Scientist: Which surface does this nanobody cover on its target, a helix-turn-helix domain-containing protein from Alphaproteobacteria?

The target sequence is MSTYLTQREAAEALRLSERTLERHRLTGTGPRFVKAGRRVLYRPADIEAWAEANTYASTSESKEVANG

The starting nanobody is QVQLVESGGGSVQAGGSLRLSCAASGSTLKPILMGWFRQAPGKEREGVAALYPLLGSKYYANSVKGRFTVSLDNAKNTVYLQMNSLKPEDTALYYCAAAESWSRRRLRPEAYDYWGQGTQVTVSA

Predicted starting complex, target first:
Amino acid sequence: MSTYLTQREAAEALRLSERTLERHRLTGTGPRFVKAGRRVLYRPADIEAWAEANTYASTSESKEVANG
Amino acid sequence: QVQLVESGGGSVQAGGSLRLSCAASGSTLKPILMGWFRQAPGKEREGVAALYPLLGSKYYANSVKGRFTVSLDNAKNTVYLQMNSLKPEDTALYYCAAAESWSRRRLRPEAYDYWGQGTQVTVSA
């Protein structure tokens, strides 16, 4: 069982590059995260919450793109 | 362009077990969300279990918690539904479904984009 994802795993799940996910973290616009020393970890629930909020936050713009 | 093929249905006596499989193909990316649904004659389709394949998060209807387990074989792009302690009320046509978007309504049919043809599960007393 894994209750945390690495940055690489989280980026893969969100279909983002690690660099993009890191920028979101630095600008405060990404999923909540946990620091364990130098490591950045993500809880699946925090990734879900962020992804769900961002999916609905751009409803008008996403209507122009197939499957948003 | 995801194609879903269910298998593993059949007849079993109450208390028995079955394992359903759902093979996903037609895309190089895993679906964001996968789910199992069922529909008994004369009833509405209801959500049974859901899984976020890349996160490992799993969700179950209250009626099946503790008896059913959803899992993923990453190598085969196959989702399983292990059904234990089966009851006659579990008799239904079981569907696999997939979505390419995130949803808090994981056990609702409208959250899903692609559907399999279904596999019959019959549980006799």

Colleague: A mostly helical patch. On one side lie the target's A13 and L14, followed by R15 in a loop. On the other, a helix presents I47 and A51 beside the acidic E48 and E52. Numbering is sequential along each chain and follows no antibody scheme. All structures and outcomes here come from computation, with no experimental measurement behind them.

Scientist: The first trial is W102L in the binder's CDR3, where the tryptophan lies against the target's L14, E48, A51 and E52. What happens?

Colleague: It outperforms the starting design in silico and is carried forward. Leucine touches only A51, but the binder's I32 now reaches the target's A13, and its L54 reaches E12. The smaller side chain may let the other loops settle differently.

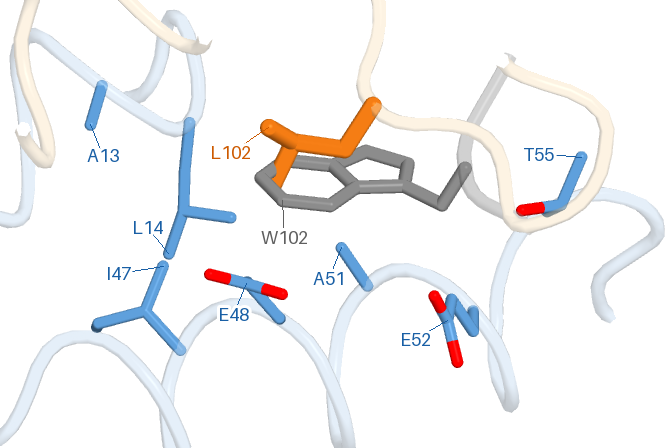
W102L near the target's L14, E48, A51 and E52, with the old side chain gray, the new one orange and target residues blue. Here and below, any dashes link polar atoms that lie close in one sampled model; some don't hold up in repeat predictions, and the text doesn't count them.

Scientist: In CDR2, the binder's Y59 hydrogen-bonds to the target's E48. What does Y59H do?

Colleague: The variant is inferior by the score to the best design so far, so tyrosine stays. No reliable binding position emerges. Histidine is shorter and may reach the carboxylate less easily in this setting.

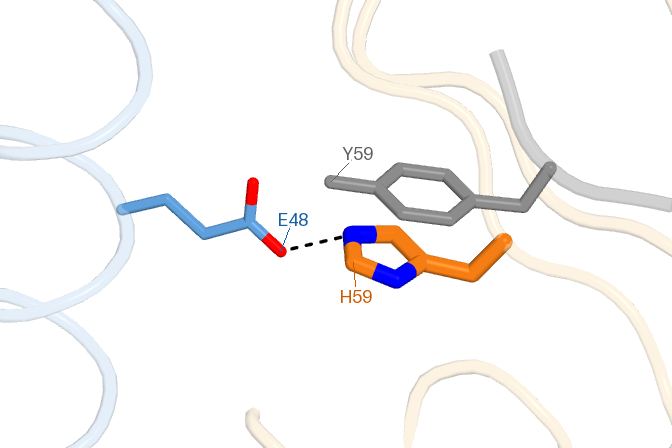
Y59H beside the target's E48.

Scientist: The binder's S57, in the same loop, also hydrogen-bonds to E48. How about S57N?

Colleague: This underperforms in silico and is set aside. Asparagine can donate hydrogen bonds too, but the predicted complex is too uncertain to show why it falls short here.

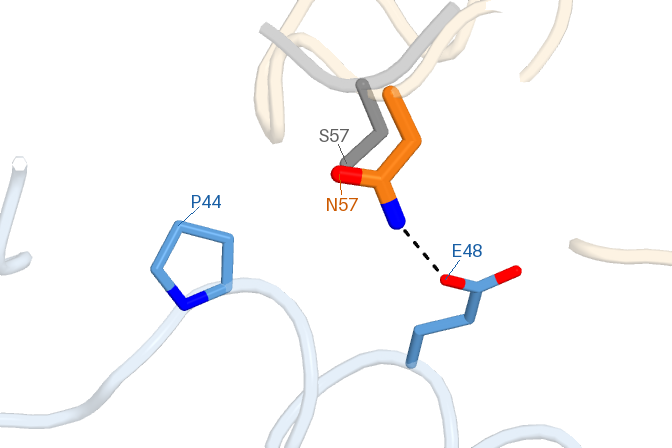
S57N with the target's P44 and E48.

Scientist: And L55D? In the current design, this CDR2 leucine nestles among the target's L5, A13, P44, I47 and E48.

Colleague: Far inferior by the score, so leucine remains. The binder cannot be placed with confidence. Aspartate would bring a negative charge into a largely nonpolar site next to E48, probably paying to shed its water while being repelled by the glutamate.

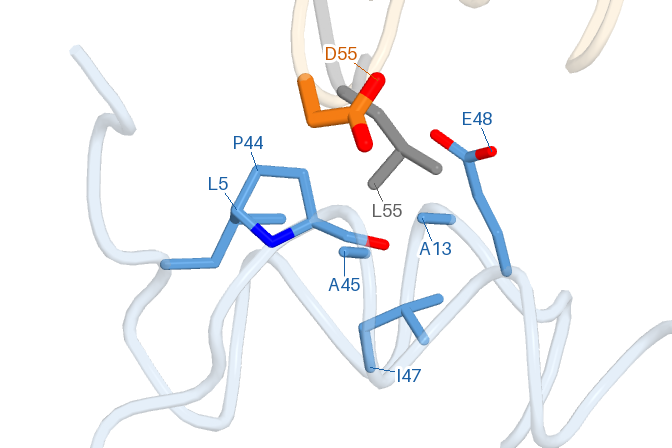
L55D, laid onto the earlier design's pose, among the target's L5, A13, P44, I47 and E48.

Scientist: Back in CDR3, the binder's L102 touches the target's A51. What comes of L102Y?

Colleague: Tyrosine outperforms leucine in silico, giving a new best design so far. It rests against A51 and E52, hydrogen-bonds to the backbone of A13, and uses its own backbone to bond with T55. The binder's Y59 gains packing against E48 and its R106 a salt bridge to it, while the I32 contact with A13 and the L54 contact with E12 disappear. A ring with a hydroxyl tip seems well suited to linking the two sides of the patch, which neither leucine nor tryptophan does through hydrogen bonds.

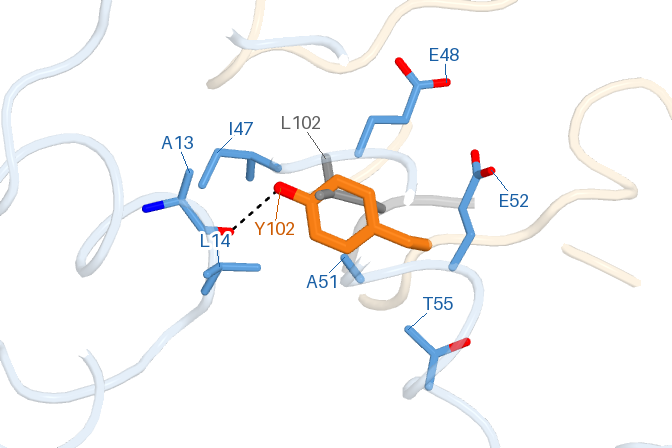
L102Y with the target's A13, A51, E52 and T55.

Scientist: The binder's Y52, in CDR2, leans on the target's E48 and hydrogen-bonds to E52. What about Y52T?

Colleague: It underperforms the best design so far in silico and is dropped. Threonine only grazes E48 and makes no bond to E52, and the binder's Y102 loses its backbone bond to T55. A hydroxyl evidently needs the reach of the ring to be useful here.

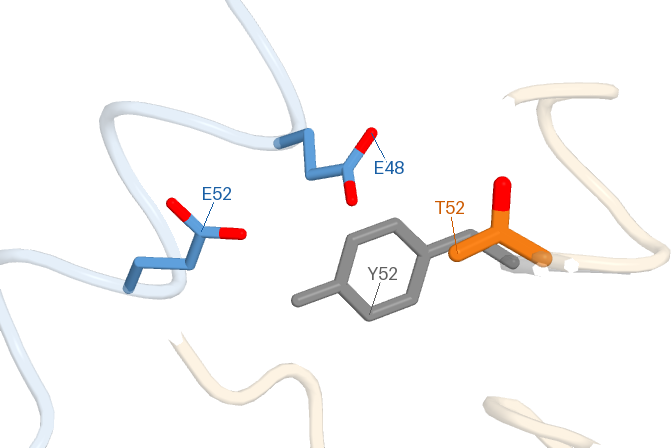
Y52T facing the target's E48 and E52.

Scientist: R104T replaces a CDR3 arginine that lies along the target's E52. How does it fare?

Colleague: By the score it is inferior, and arginine is retained. Threonine still touches E52, so the contacts offer little explanation. Losing a positive charge near an acidic helix may matter even without a direct salt bridge.

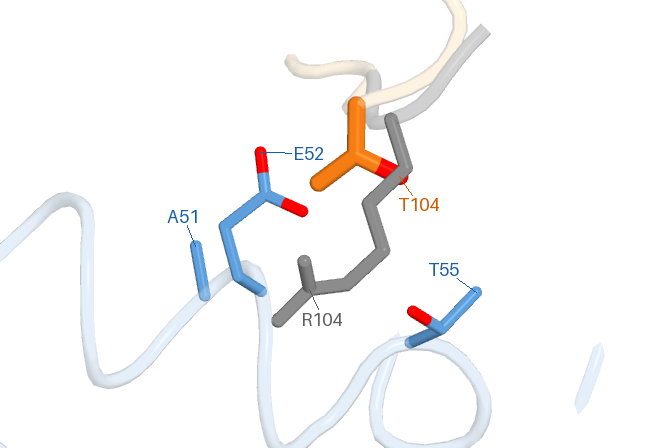
R104T near the target's A51, E52 and T55, with the old binder laid onto the new pose.

Scientist: Consider L55Y+R104K. The binder's L55 now sits against the target's I47 and E48, and its R104 against E52.

Colleague: The pair underperforms by a wide margin in silico, and neither is kept. There is no trustworthy pose. Tyrosine might crowd the leucine's site, while lysine keeps the charge but changes the shape. Their effects cannot be separated here.

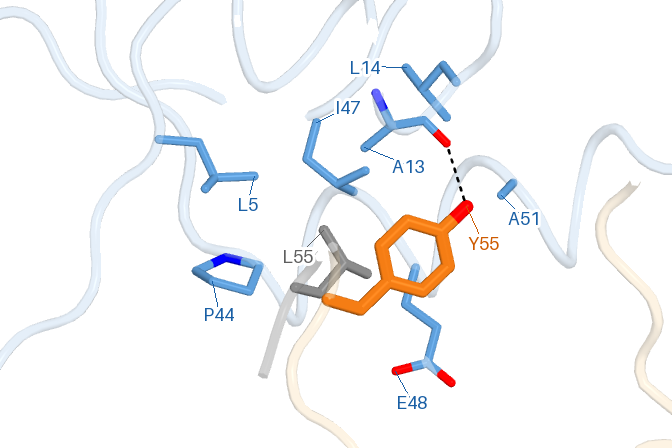
L55Y, from L55Y+R104K, with the target's L5, A13, P44, I47 and E48.

Scientist: What does Y52D do, given that the binder's tyrosine contacts the target's E48 and E52?

Colleague: It is far inferior by the score and is discarded. The prediction settles on no clear arrangement. Aspartate gives up the ring's reach, as threonine does, and adds a negative charge facing the glutamates, which plausibly explains the larger setback.

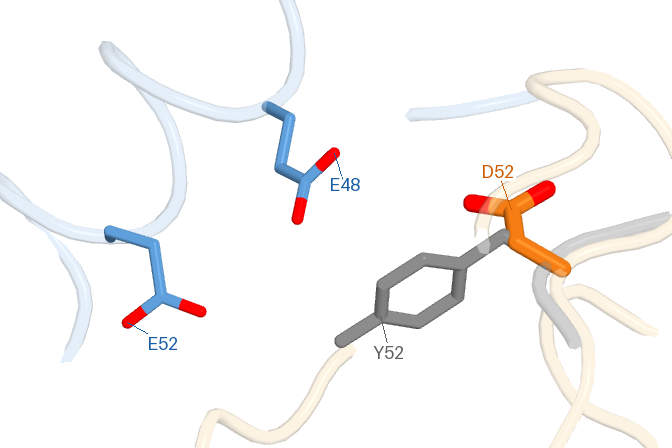
Y52D opposite the target's E48 and E52.

Scientist: The binder's L54, in CDR2, touches the target's A13. What follows from L54E?

Colleague: In silico it underperforms, leaving leucine in place. Glutamate keeps the A13 contact and forms a salt bridge with the target's R15, but it sits close to the negative E12, and the binder's E100 loses its own bridge to R15. The design appears to trade one salt bridge for another while picking up a repulsion.

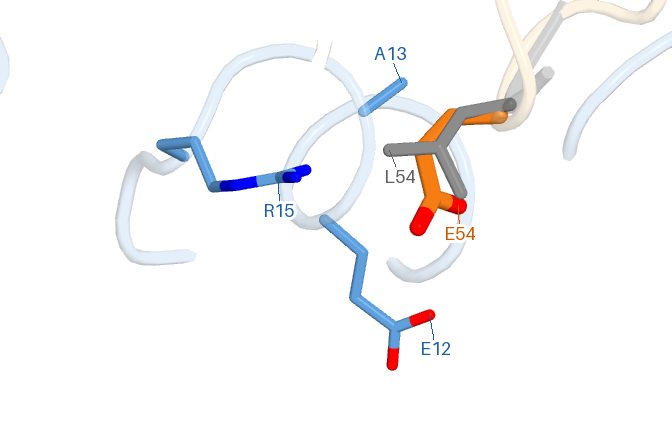
L54E with the target's E12, A13 and R15.

Scientist: And L54M, replacing that same leucine against A13?

Colleague: The two are about level by the score, and the best design so far keeps leucine. Methionine touches the target's E12 as well as A13. Another long, uncharged side chain seems to do the same job, with no evident benefit from the extra contact.

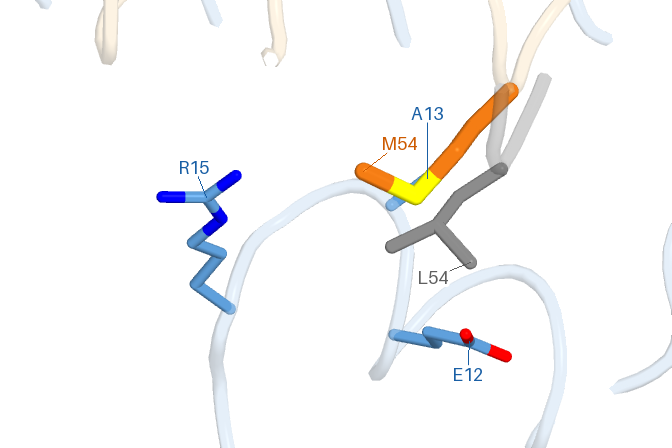
L54M with the target's E12, A13 and R15.

Scientist: Take I32M+L55D. The binder's I32, in CDR1, rests on the target's R15, and its L55 on I47 and E48.

Colleague: This is far inferior by the score, so both are left behind. The binder's placement is unresolved. L55D alone causes a similarly large drop in an earlier design and could account for this one, which leaves the effect of I32M unknown.

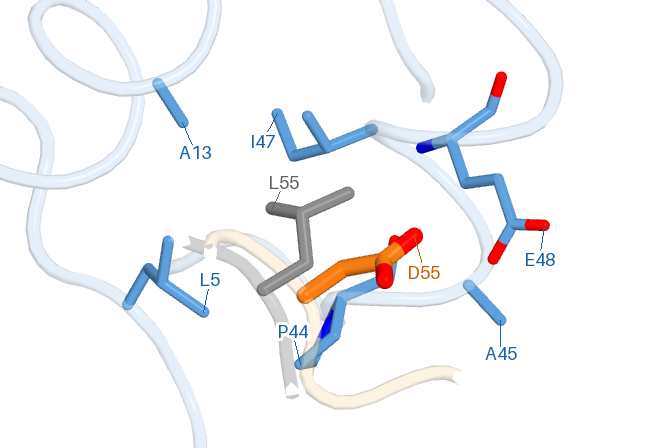
L55D, from I32M+L55D, laid onto the earlier design's pose near the target's P44, I47 and E48.

Scientist: What about L55A, at the binder leucine that meets I47 and E48?

Colleague: Alanine underperforms heavily in silico and is not adopted. Again there is no dependable model of the complex. Since alanine brings no charge, simply losing the leucine's nonpolar bulk appears enough to undermine the interface.

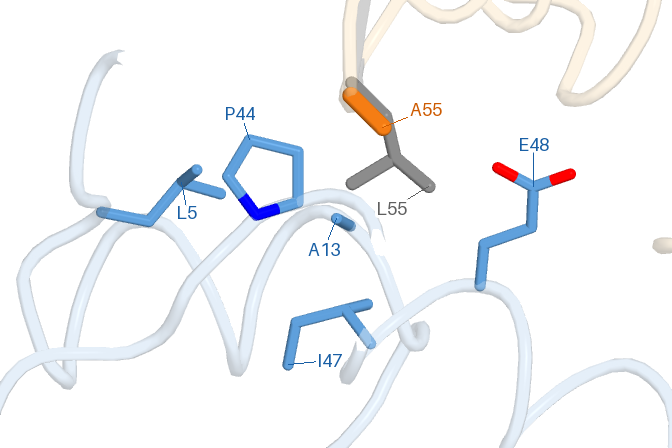
L55A, laid onto the earlier design's pose, with the target's L5, A13, P44, I47 and E48.

Scientist: Y52W+E100K changes the binder tyrosine that contacts E48 and E52, along with the CDR3 glutamate salt-bridged to the target's R15. What is the result?

Colleague: Together they are far inferior by the score, and the design stays unchanged. No convincing pose is found. Tryptophan is bulkier and lacks the hydroxyl, while lysine would put a positive charge opposite R15. Either or both could be responsible.

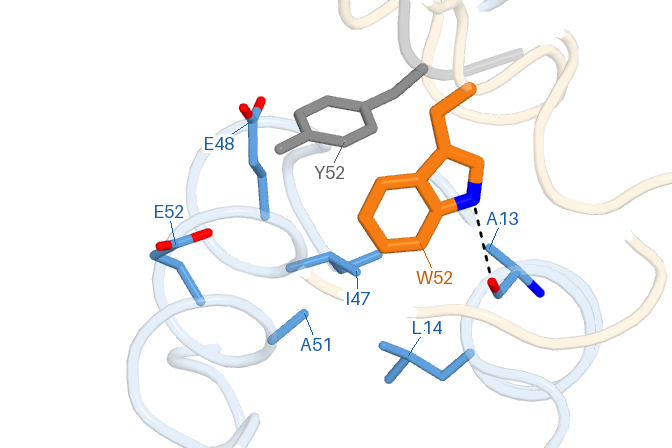
Y52W, from Y52W+E100K, near the target's I47, E48, A51 and E52.

Scientist: How does L55M compare with the leucine lying against the target's I47 and E48?

Colleague: It underperforms in silico, though less severely than alanine or aspartate, and leucine stays. Methionine retains those contacts and also reaches L5 and P44. However, the binder's Y59 no longer lies against E48, and its R106 loses the salt bridge to that residue. Nonpolar bulk probably preserves the pose, while leucine's branched shape better accommodates the neighbors.

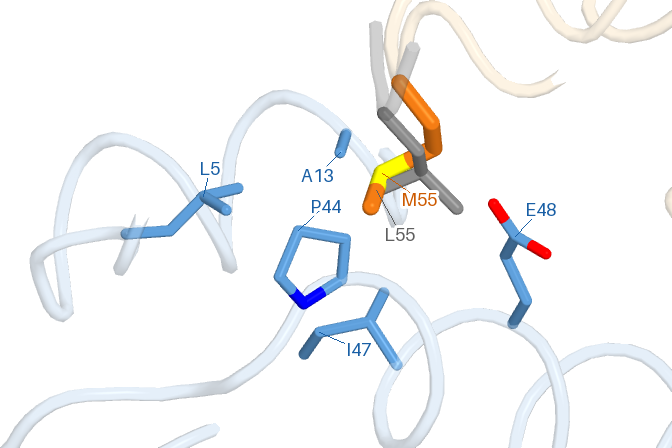
L55M among the target's L5, P44, I47 and E48.

Scientist: In CDR1, I32V changes the binder isoleucine resting on the target's R15. How does that go?

Colleague: Valine is inferior by the score and is passed over. It only brushes A13 and R15. Being one carbon smaller, it probably falls short of a snug fit against the arginine.

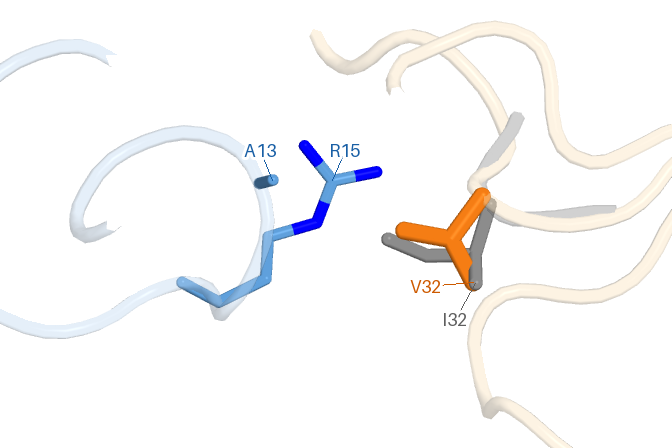
I32V beside the target's A13 and R15.

Scientist: The binder's L29, also in CDR1, touches R15 too. What does L29R do?

Colleague: It outperforms in silico and becomes the best design so far. The new arginine still lies against R15, now with like charges close together, so the contacts do not explain the gain. Arginines can stack despite their charge, but that is only a possibility here.

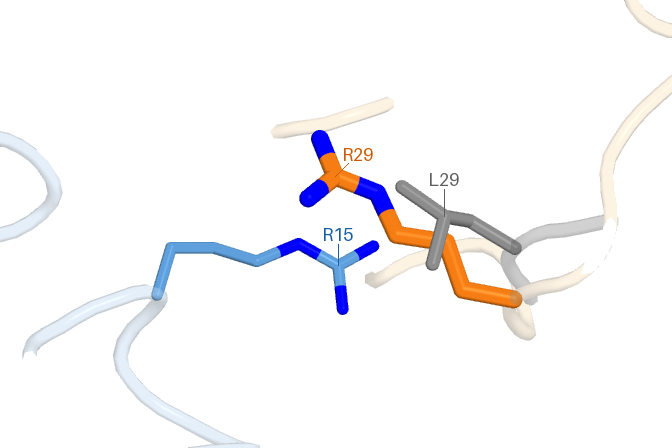
L29R next to the target's R15.

Scientist: What about L54V, where the binder's leucine touches the target's A13?

Colleague: The replacement is inferior by the score and is not taken up. Valine still meets A13, so no lost contact accounts for it. Since methionine is tolerated, a shorter side chain branching near the backbone may fit less well.

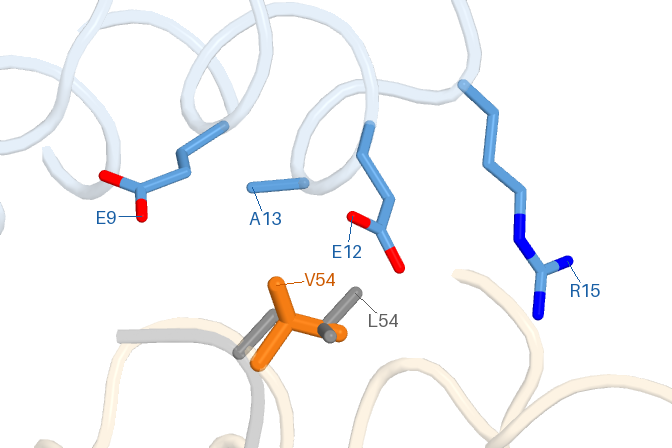
L54V with the target's E12, A13 and R15.

Scientist: And S57N+Y59H? Both existing CDR2 residues hydrogen-bond to the target's E48, and the tyrosine also leans against it.

Colleague: The combination outperforms the best design so far in silico and is kept. N57 bonds to E48, touches the target's P44 and hydrogen-bonds to its backbone. H59 preserves both kinds of contact with E48, and the binder's L55 gains a contact with A13. Each replacement underperforms alone, but those trials precede Y102 and R29. The two may complement each other or benefit from the changed surroundings, so neither gets the credit individually.

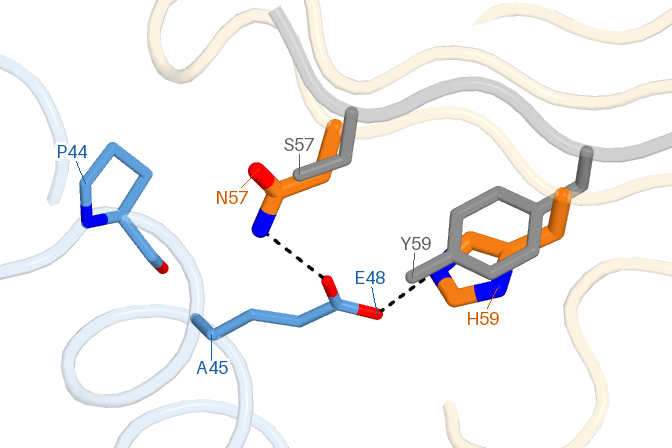
S57N+Y59H with the target's P44, A45 and E48.

Scientist: Which design is best overall?

Colleague: The one carrying L29R+S57N+Y59H+W102Y. It is far superior to the start by the score, although its predicted interface is only moderately confident and real binding is unknown.

Its sequence is QVQLVESGGGSVQAGGSLRLSCAASGSTRKPILMGWFRQAPGKEREGVAALYPLLGNKHYANSVKGRFTVSLDNAKNTVYLQMNSLKPEDTALYYCAAAESYSRRRLRPEAYDYWGQGTQVTVSA

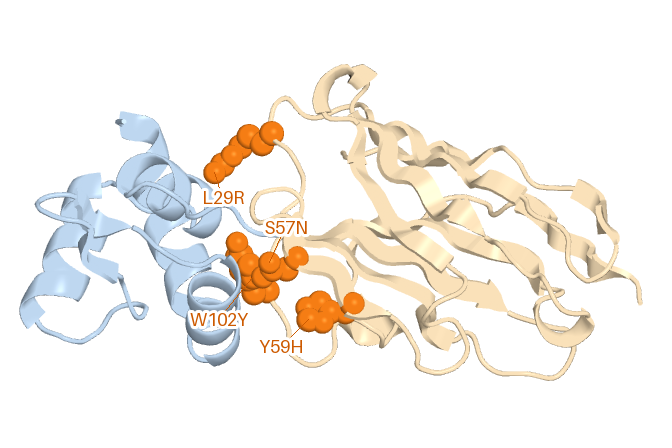
The whole final complex, with the target pale blue, the binder pale orange and side chains that differ from the start as orange spheres.

Scientist: So what does this target want from a binder?

Colleague: The predictions favor a nonpolar anchor surrounded by partners for the target's charges. The anchor is the binder's L55, against the target's A13, I47 and E48. Around the acidic E48 and E52, they favor hydrogen-bond donors and positive charges: Y52, N57 together with H59, and the arginines R104 and R106, though R106 is never varied. Tyrosine at 102 links that helix to the backbone of A13. Position 54 suits leucine or methionine, while the target's R15 is met by the binder's I32, E100, K30 backbone and, for unclear reasons, R29.

They disfavor acidic residues at binder positions 52, 54 and 55, all near target glutamates, and shorter side chains at 32, 52, 54, 55 and 104. An extra contact is not enough to justify a replacement, especially when it costs a neighbor its salt bridge.